Shaping an antibody against an acyl-CoA thioesterase

The surface this antibody Fv covers, on an acyl-CoA thioesterase from Alphaproteobacteria, is a patch of beta strands bordered by loops and helices. Every structure and binding outcome here is a computed prediction, and none comes from an experiment.

Target sequence: MFESQREITVEWGDCDPADIVFYPNYFRWFDAATAHHFKAAGCAKPELIARFGVVGFPMVDTRATFHAPTAHGDDLVIHTRIPRIGRSSFEVEHRLMRGEDLAVEGWETRVLVRRAEGGGLTSCPVPETLREMLGHAS

Starting antibody: VH: EVQLVESGGGLVQPGRSLKLSCLASGSNTNIGSMKWIRQAPGKGLEWVASIFSSGRSTYYADTVKGRFTISRDNARNTLYLQMTSLRSEDTALYYCAAVDLDSADFALHFWGPGTVVTVSS VL: EIVLTQSPTTMAASPGEKVTLNCLASSSVSQMTWYQQKSGASPKLWIYGTSKLASGVPNRFSGSGSGTSYSLAISSMEAEDVATYYCLHTGSNQKITFGAGTKLELK

Folding the sequences together gives this model.
Amino acid sequence: MFESQREITVEWGDCDPADIVFYPNYFRWFDAATAHHFKAAGCAKPELIARFGVVGFPMVDTRATFHAPTAHGDDLVIHTRIPRIGRSSFEVEHRLMRGEDLAVEGWETRVLVRRAEGGGLTSCPVPETLREMLGHAS
Amino acid sequence: EVQLVESGGGLVQPGRSLKLSCLASGSNTNIGSMKWIRQAPGKGLEWVASIFSSGRSTYYADTVKGRFTISRDNARNTLYLQMTSLRSEDTALYYCAAVDLDSADFALHFWGPGTVVTVSS
Amino acid sequence: EIVLTQSPTTMAASPGEKVTLNCLASSSVSQMTWYQQKSGASPKLWIYGTSKLASGVPNRFSGSGSGTSYSLAISSMEAEDVATYYCLHTGSNQKITFGAGTKLELK
């Protein structure tokens, strides 16, 4: 299974008045980490469009578990993997680490979409090639 | 294009100190974490130390912990390795390497040519 | 901590021959990275994410494996493939483990 990593250093602008990360910023970081994961797998947005006709992967559901706060000046690494791929959907796992400590866990359910005739977006099956690029055997 | 150039190597006696530098140059400012990797003559690659892009978090191989200090000066785009209590087994070519934040592979993409450290009586 | 054992230590292959280099981890790891180092040069990223070729790497190279056993293969040896190949594992906290390397020579 393919895994990616993303470095983040917590800045003042990421924090609330108590000097800990304002919680919605974890979801912003996880969203960016998912995009990075596809890029690292060799399938950034231009490739998704050109090779598969896929225009995006909007969020269907997301949640996080906050084990410890993070604060300005912390150096963090987000580990990302896609443990499950359904017909048109996939699940993303994020583990936000401060050193060896797991601070935040994130989960996302996303669906692959293409442009529907007449406008709008419709779900589409995850191509076999994309499954392989994400580290899944058929 | 990022270029890394190490300096500060030389011949030193055991127990002495030496400070290595690595200057990052080029138009790209997307250097992430940086590392020192060494290679003893005729031997394989050995990781020595790592530092985050912030310069705060540092990590060391057990063989150098307590003796070596990695640091960086982001204003000068320079990585350092302060080596103390040098031993003959520290004799190696020391490479500076860096993560490219714009790279899809997040591996050590940038490498310098290395600087030679010889620890001998 | 993780120890990476590469085998063979040295290998010679004729042009066109199939080559397989092995990397055994002391405990299970999720993926493996490979570097190529030619004599007198700095290492170059070769394979990442177990099986993904770095930019500019010829398609005759491939990577595979899971758990503790990983390999780098060349479907048809060429003279330019003469190098030492290192497997590498990156831990969760920026720590790196290298294998001892396999030196690939032309027979």
């Amino acid at each position: 299974m393919f895994e990616s990593q993303r470095e983040i250093t917590v800045e003042w602008g990421d924090c609330d008045p108590a000097d800990i990360v304002f919680y919605p910023n974890y979801f912003r970081w996880f969203d960016a980490a998912t995009a990075h994961h596809f890029k690292a797998a060799g399938c950034a947005k231009p490739e998704l469009i050109a090779r598969f006709g896929v225009v995006g992967f909007p969020m269907v559901d997301t949640r996080a578990t906050f084990h410890a706060p993070t604060a300005h000046g912390d150096d963090l690494v987000i580990h990302t993997r896609i443990p499950r791929i359904g017909r048109s959907s996939f699940e993303v796992e994020h583990r936000l680490m401060r050193g060896e400590d797991l601070a935040v866990e994130g989960w996302e359910t996303r669906v692959l979409v293409r442009r529907a005739e007449g406008g709008g977006l419709t779900s589409c099956p995850v191509p076999e090639t994309l499954r392989e690029m994400l580290g899944h055997a058929s | 294009e990022v270029q890394l150039v190490e300096s500060g190597g030389g011949l030193v006696q055991p127990g002495r100190s030496l400070k290595l530098s690595c200057l990052a140059s080029g138009s790209n400012t997307n250097i992430g974490s940086m590392k020192w990797i060494r290679q003893a003559p005729g031997k394989g690659l050995e990781w020595v130390a790592s530092i985050f892009s912030s310069g705060r978090s540092t990590y060391y191989a057990d063989t150098v912990k307590g003796r070596f200090t990695i640091s960086r000066d982001n204003a000068r785009n320079t990585l350092y390795l302060q080596m103390t209590s040098l031993r003959s087994e520290d004799t190696a070519l020391y490479y500076c390497a860096a993560v490219d934040l714009d790279s899809a592979d997040f591996a050590l993409h940038f490498w310098g040519p290395g600087t030679v450290v010889t620890v001998s009586s | 901590e993780i120890v990476l054992t590469q085998s063979p230590t040295t290998m010679a292959a004729s042009p066109g021959e199939k080559v397989t280099l092995n990397c055994l981890a002391s405990s299970s790891v999720s993926q493996m990275t490979w570097y190529q180092q030619k004599s007198g040069a700095s290492p170059k990223l070769w394979i990442y994410g177990t099986s993904k070729l770095a930019s500019g790497v010829p398609n005759r190279f491939s990577g595979s494996g899971s758990g503790t056993s990983y390999s780098l293969a060349i479907s048809s040896m060429e003279a330019e493939d003469v190098a030492t190949y290192y497997c590498l594992h990156t831990g969760s906290n920026q720590k790196i483990t290298f294998g001892a390397g396999t030196k690939l020579e032309l027979k």

Residues are numbered sequentially along each chain, not by an antibody scheme, and the antibody's are marked heavy or light. At the start, heavy CDR1 and CDR2 meet target Glu7 and Asp75, heavy CDR3 lies against target His36 and Lys39, and the light chain reaches target Phe2, Glu3 and Glu100. Each design is built on and compared with the incumbent, the best so far.

What happens on changing light Ser30 to Arg in CDR1 and light Thr90 to Ala in CDR3? The design is far less likely to bind, by the model. Light Ser30 rests against target Glu3 in the incumbent, and light Thr90 grazes target Gln5. The mutant cannot be placed reliably, so its contacts offer no explanation.

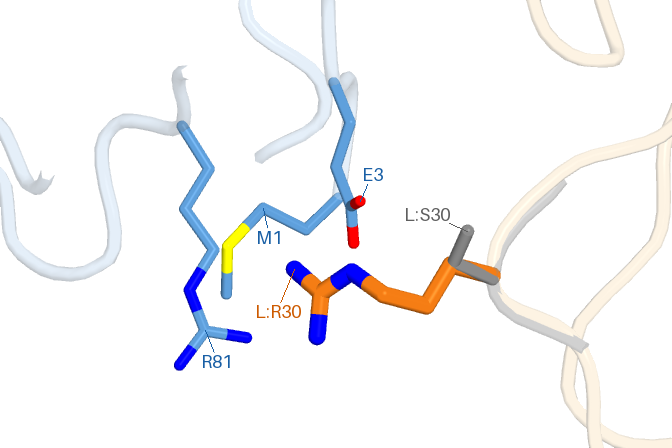
Light Ser30 to Arg, overlaid on the incumbent's pose, with the old side chain gray, the new one orange, and target Met1, Glu3 and Arg81 blue. The close-ups each come from a single predicted structure, whose polar contacts are dashed; some don't hold up in repeat predictions, and the text doesn't count them.

What about heavy Ser103 to Asn, heavy Phe106 to Trp and light Gln94 to Arg, all in the CDR3 loops? Predicted binding is about the same. The tryptophan trades target His36 for packing and a hydrogen bond at target Gln5. The arginine also bonds to that glutamine and leans on target Val77, while the asparagine finds no lasting partner. New contacts need not bring a gain, and the incumbent stays.

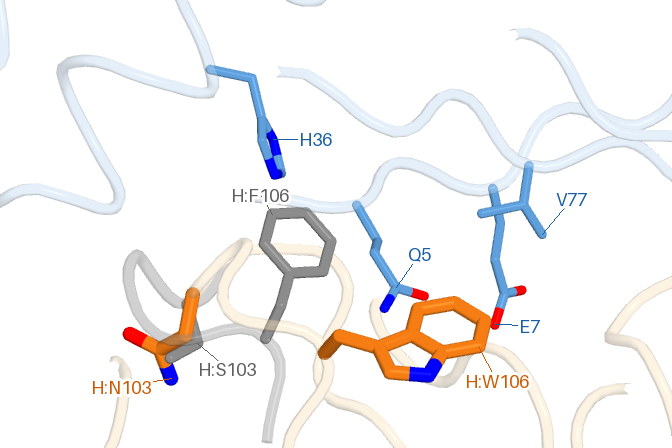
Heavy Phe106 to Trp and Ser103 to Asn, with target Gln5, Glu7, His36 and Val77.

How do heavy Asp105 to Glu and light Ser92 to Tyr fare in those same loops? They give a better predicted binder, and both are kept. Neither acid holds the target steadily. Where the serine only brushes target His79, however, the tyrosine packs against it and hydrogen bonds to target Arg95. Its longer reach probably explains the gain, though neither mutation is tested alone.

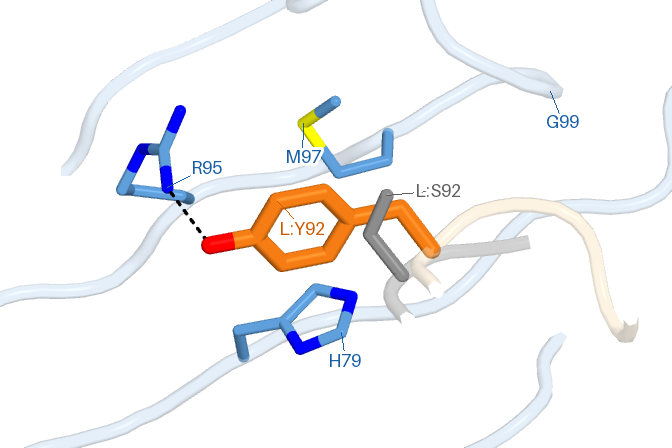
Light Ser92 to Tyr, with target His79, Arg95, Met97 and Gly99.

What follows from heavy Ser33 to Gly, heavy Leu101 to Lys and light Gln94 to Leu? The modelled interaction is essentially unchanged, and none is adopted. Heavy position 33, in CDR1, loses its hydrogen bonds to target Glu7, heavy 101 loses its packing there, and light 94 stays peripheral. Possibly in compensation, heavy Ser53 bonds to that glutamate and heavy Arg56 forms a salt bridge with target Asp75.

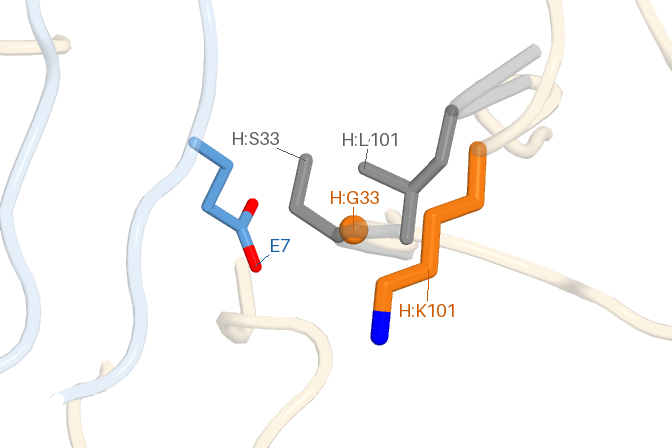
Heavy Ser33 to Gly and Leu101 to Lys, with target Glu7.

And heavy Ser33 to Lys with heavy Ser57 to Ala? This design is expected to be a much weaker binder. The two serines hydrogen bond to target Glu7 and Asp75, respectively, and their replacements leave no dependable pose. Losing hydroxyls suited to carboxylates may matter, and lysine may be too long despite its complementary charge.

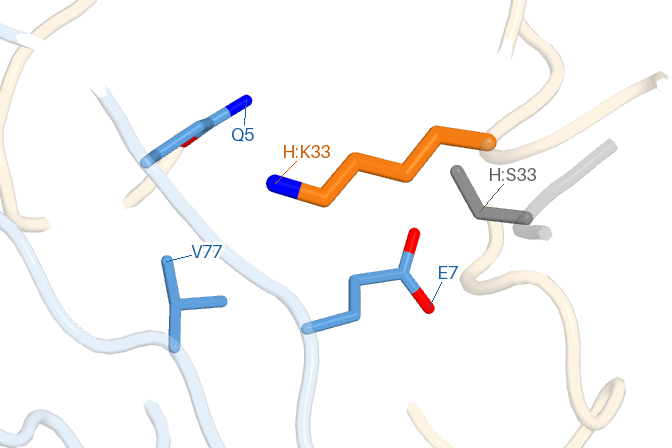
Heavy Ser33 to Lys, with target Gln5, Glu7 and Val77.

Within CDR2, what do heavy Phe52 to Trp and heavy Arg56 to Lys do? The modelled interaction gets weaker. The phenylalanine lies across target Glu7, Asp75, Leu76 and Val77, whereas the larger tryptophan keeps only Asp75 and Val77. The lysine still touches target Gly73 but lacks the arginine's hydrogen bond to its backbone. Either loss could be responsible.

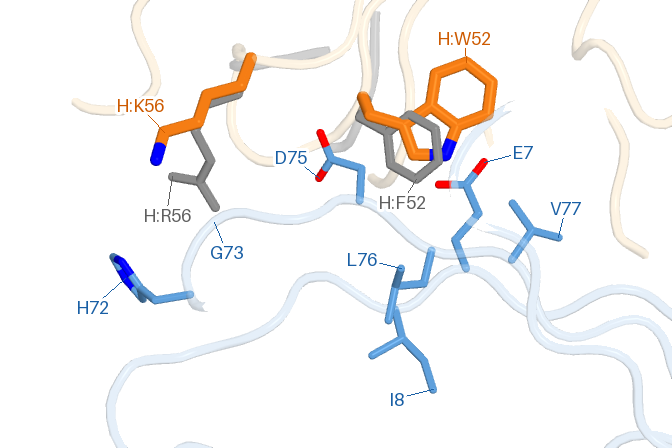
Heavy Phe52 to Trp and Arg56 to Lys, with target Glu7, Gly73, Asp75, Leu76 and Val77.

Where do heavy Ser57 to Gly, light Tyr48 to Lys and light Gln94 to Gly lead? To a far poorer predicted binder, with no trustworthy placement. The mutations remove a hydroxyl that bonds to target Asp75, along with a framework tyrosine that packs against target Phe2 and bonds to the backbone of target Ala40. Those seem likelier causes than losing the marginal glutamine.

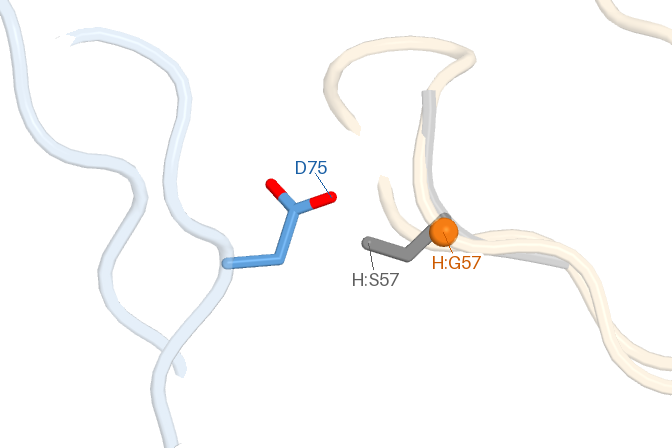
Heavy Ser57 to Gly, overlaid on the incumbent's pose, with target Asp75.

What comes of heavy Ser33 to Glu plus light Lys52 to Asn? By the model, binding becomes much less likely, and the pose is uncertain. A glutamate would plausibly crowd and repel target Glu7. In light CDR2, asparagine may be too short to replace a lysine that lies along target Phe2 and bonds to the backbones of target Ala41 and Met133.

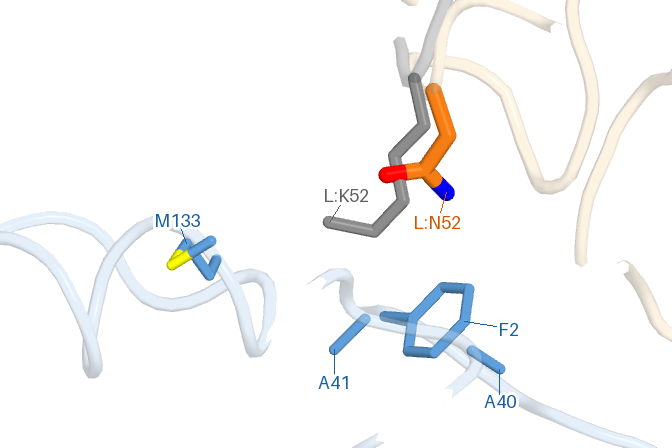
Light Lys52 to Asn, overlaid on the incumbent's pose, with target Phe2, Ala40, Ala41 and Met133.

How does CDR2 take heavy Ser53 to Arg and heavy Ser54 to Gly? The modelled interaction gets stronger, and both join the incumbent. The arginine only skims target Thr9 and Asp75. The glycine replaces the serine's hydrogen bond to target Asp75 with bonds from its own backbone to both residues, so its flexibility may help the loop settle.

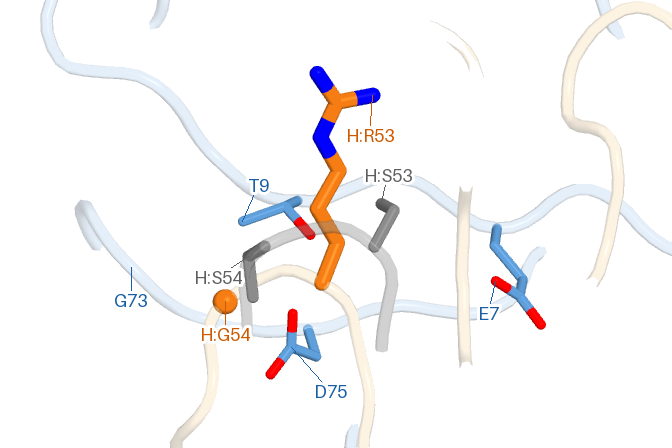
Heavy Ser54 to Gly and Ser53 to Arg, with target Glu7, Thr9, Gly73 and Asp75.

What is the effect of light Tyr48 to Phe and light Asn93 to Met? The design is a poorer predicted binder. Without a hydroxyl, the ring cannot bond to the backbone of target Ala40, and it also leaves target Phe2. The methionine gives up the asparagine's contact with target Glu100. New packing between light Tyr92 and target Met97 apparently does not make up the difference.

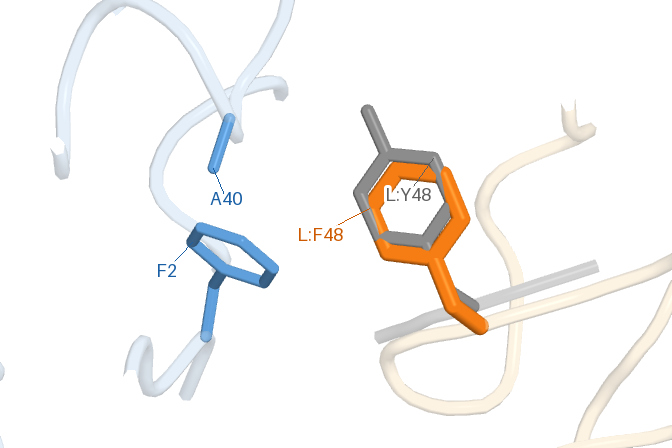
Light Tyr48 to Phe, with target Phe2 and Ala40.

What if heavy Ser33 to Lys is paired with heavy Leu101 to His? A much weaker binder is expected, and no reliable complex emerges. The leucine hardly meets target Glu7 in this incumbent, while the serine hydrogen bonds to it. Suspicion therefore falls on the lysine, although it is never tried alone.

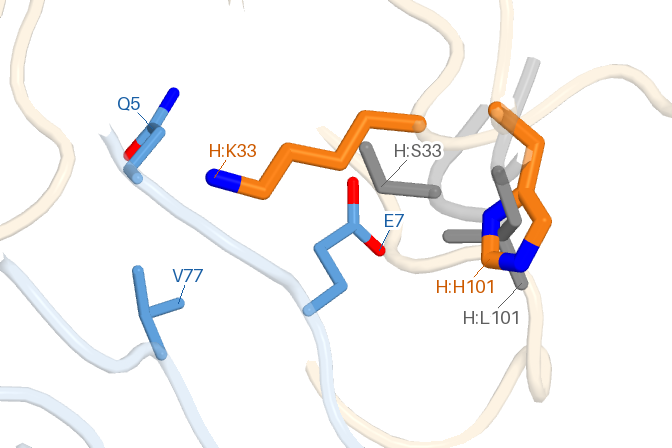
Heavy Ser33 to Lys and Leu101 to His, with target Gln5, Glu7 and Val77.

How about heavy Arg53 to Ser, Ala104 to Ser and Phe106 to Leu? The modelled interaction gets far weaker. Heavy Ser53 gains a hydrogen bond to target Thr9, heavy 104 stays against target Lys39, and the leucine packs on target Glu7 as well as Gln5. Light Tyr48 slips off target Phe2, but the contacts do not explain so large a drop.

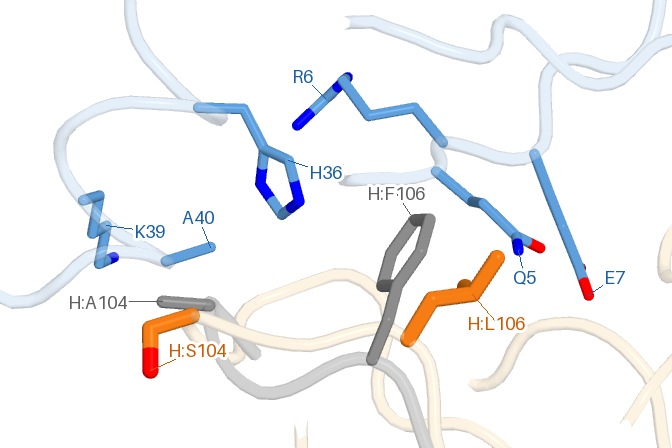
Heavy Phe106 to Leu and Ala104 to Ser, with target Gln5, Glu7, His36 and Lys39.

What do heavy Phe52 to Trp and heavy Ala104 to Ile bring? The result is a far poorer predicted binder, without a settled pose. Both enlarge side chains already against the target, the first at Glu7, Asp75 and Val77 and the second at Lys39. Crowding is a reasonable guess.

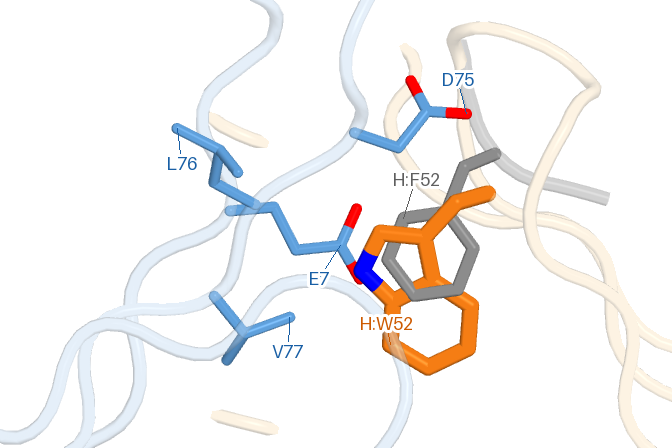
Heavy Phe52 to Trp, with target Glu7, Asp75, Leu76 and Val77.

What happens with heavy Gly54 to Ser, Glu105 to Ser and Phe106 to Leu? The design is more likely to bind, by the model, and all three are carried forward. Heavy Ser54 packs on target Thr9 and bonds to target Asp75, replacing the glycine's backbone bonds. In CDR3, where the glutamate has no steady partner, the new sequence lets heavy Ala104, Ser105 and Leu106 hydrogen bond through their backbones to target Gln5. Light Gln31 also switches from target Glu3 to Gln5. Since the same leucine appears in a much poorer design, the benefit seems to depend on its neighbours.

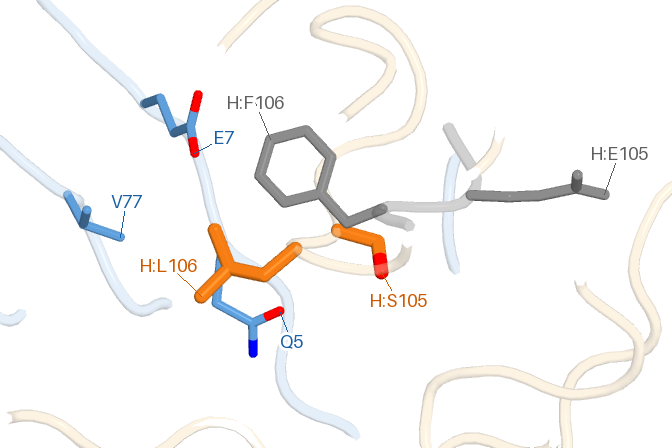
Heavy Phe106 to Leu and Glu105 to Ser, the old binder overlaid on the new pose, with target Gln5, Glu7 and Val77.

Where do heavy Arg56 to Ser and heavy Leu106 to Phe take this incumbent? It becomes a much poorer predicted binder. The serine scarcely reaches target Gly73, where the arginine packs. The phenylalanine still touches target Gln5, but heavy CDR3 loses its backbone bonds there. The ring may hold the loop away, though either mutation could contribute.

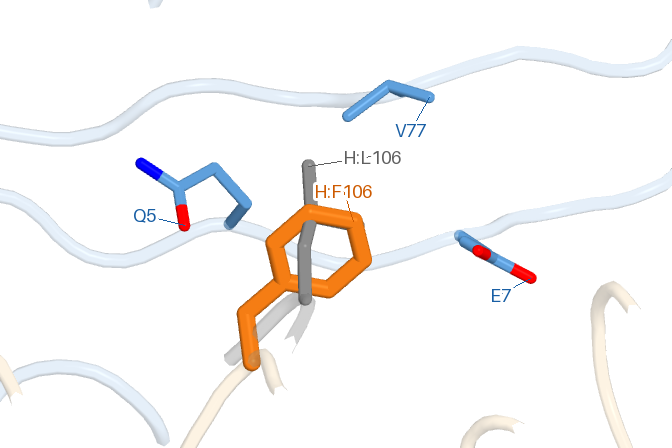
Heavy Leu106 to Phe, with target Gln5, Glu7 and Val77.

And what of heavy Ser33 to His with heavy Leu106 to Lys? The design is expected to be a far weaker binder. The histidine keeps hydrogen bonds to target Glu7, and the lysine gains a salt bridge to target Glu3 and a bond to target His79. Yet heavy 105, heavy 106 and light Gln31 lose their hydrogen bonds to target Gln5, which may outweigh those additions.

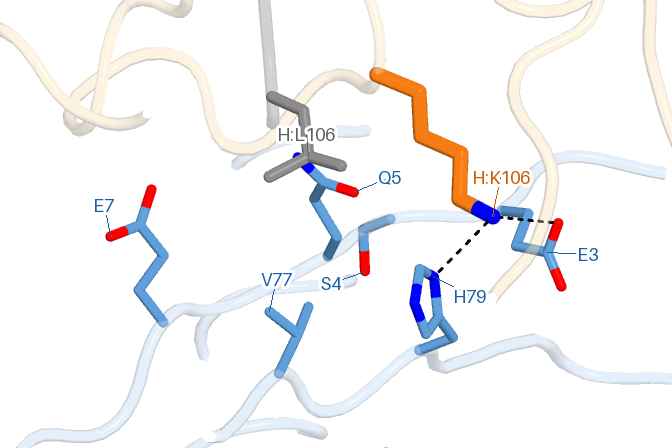
Heavy Leu106 to Lys, with target Glu3, Gln5, Glu7 and His79.

The best design overall carries heavy Ser53 to Arg, heavy Asp105 to Ser, heavy Phe106 to Leu and light Ser92 to Tyr. It is a far better predicted binder than the start, with a confidently modelled interface.

Its sequence: VH: EVQLVESGGGLVQPGRSLKLSCLASGSNTNIGSMKWIRQAPGKGLEWVASIFRSGRSTYYADTVKGRFTISRDNARNTLYLQMTSLRSEDTALYYCAAVDLDSASLALHFWGPGTVVTVSS VL: EIVLTQSPTTMAASPGEKVTLNCLASSSVSQMTWYQQKSGASPKLWIYGTSKLASGVPNRFSGSGSGTSYSLAISSMEAEDVATYYCLHTGYNQKITFGAGTKLELK

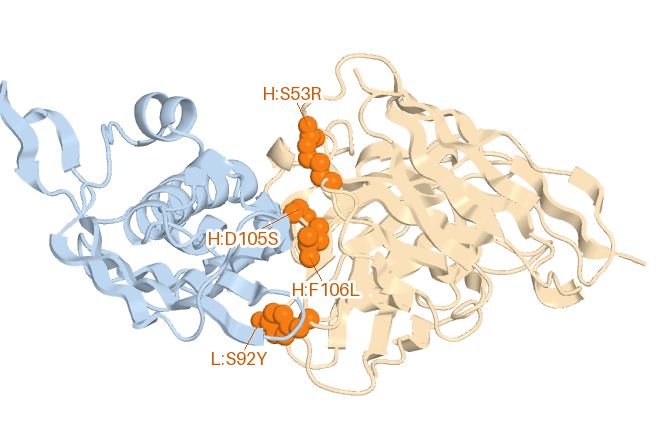
The whole final complex, with the target pale blue, the antibody pale orange and side chains that differ from the start as orange spheres.

Against this target, the predictions favor small hydrogen-bonding residues facing the acids: serine at heavy 33 for target Glu7, and at heavy 57 for target Asp75, with serine or glycine at heavy 54. They favor phenylalanine at heavy 52 over target Val77, arginine at heavy 56 beside target Gly73, and alanine, serine and leucine at heavy 104 to 106, whose backbone engages target Gln5. Light Tyr92 supplies a ring against target His79 and Met97, while the hydroxyl of light Tyr48 and the long side chain of light Lys52 reach the target's backbone.

Because the mutations come in groups, what to avoid is an inference: large or charged residues at heavy 33, tryptophan at heavy 52, loss of the hydroxyl at heavy 57 or light 48, and changes that pull heavy CDR3 off target Gln5, even in exchange for a salt bridge.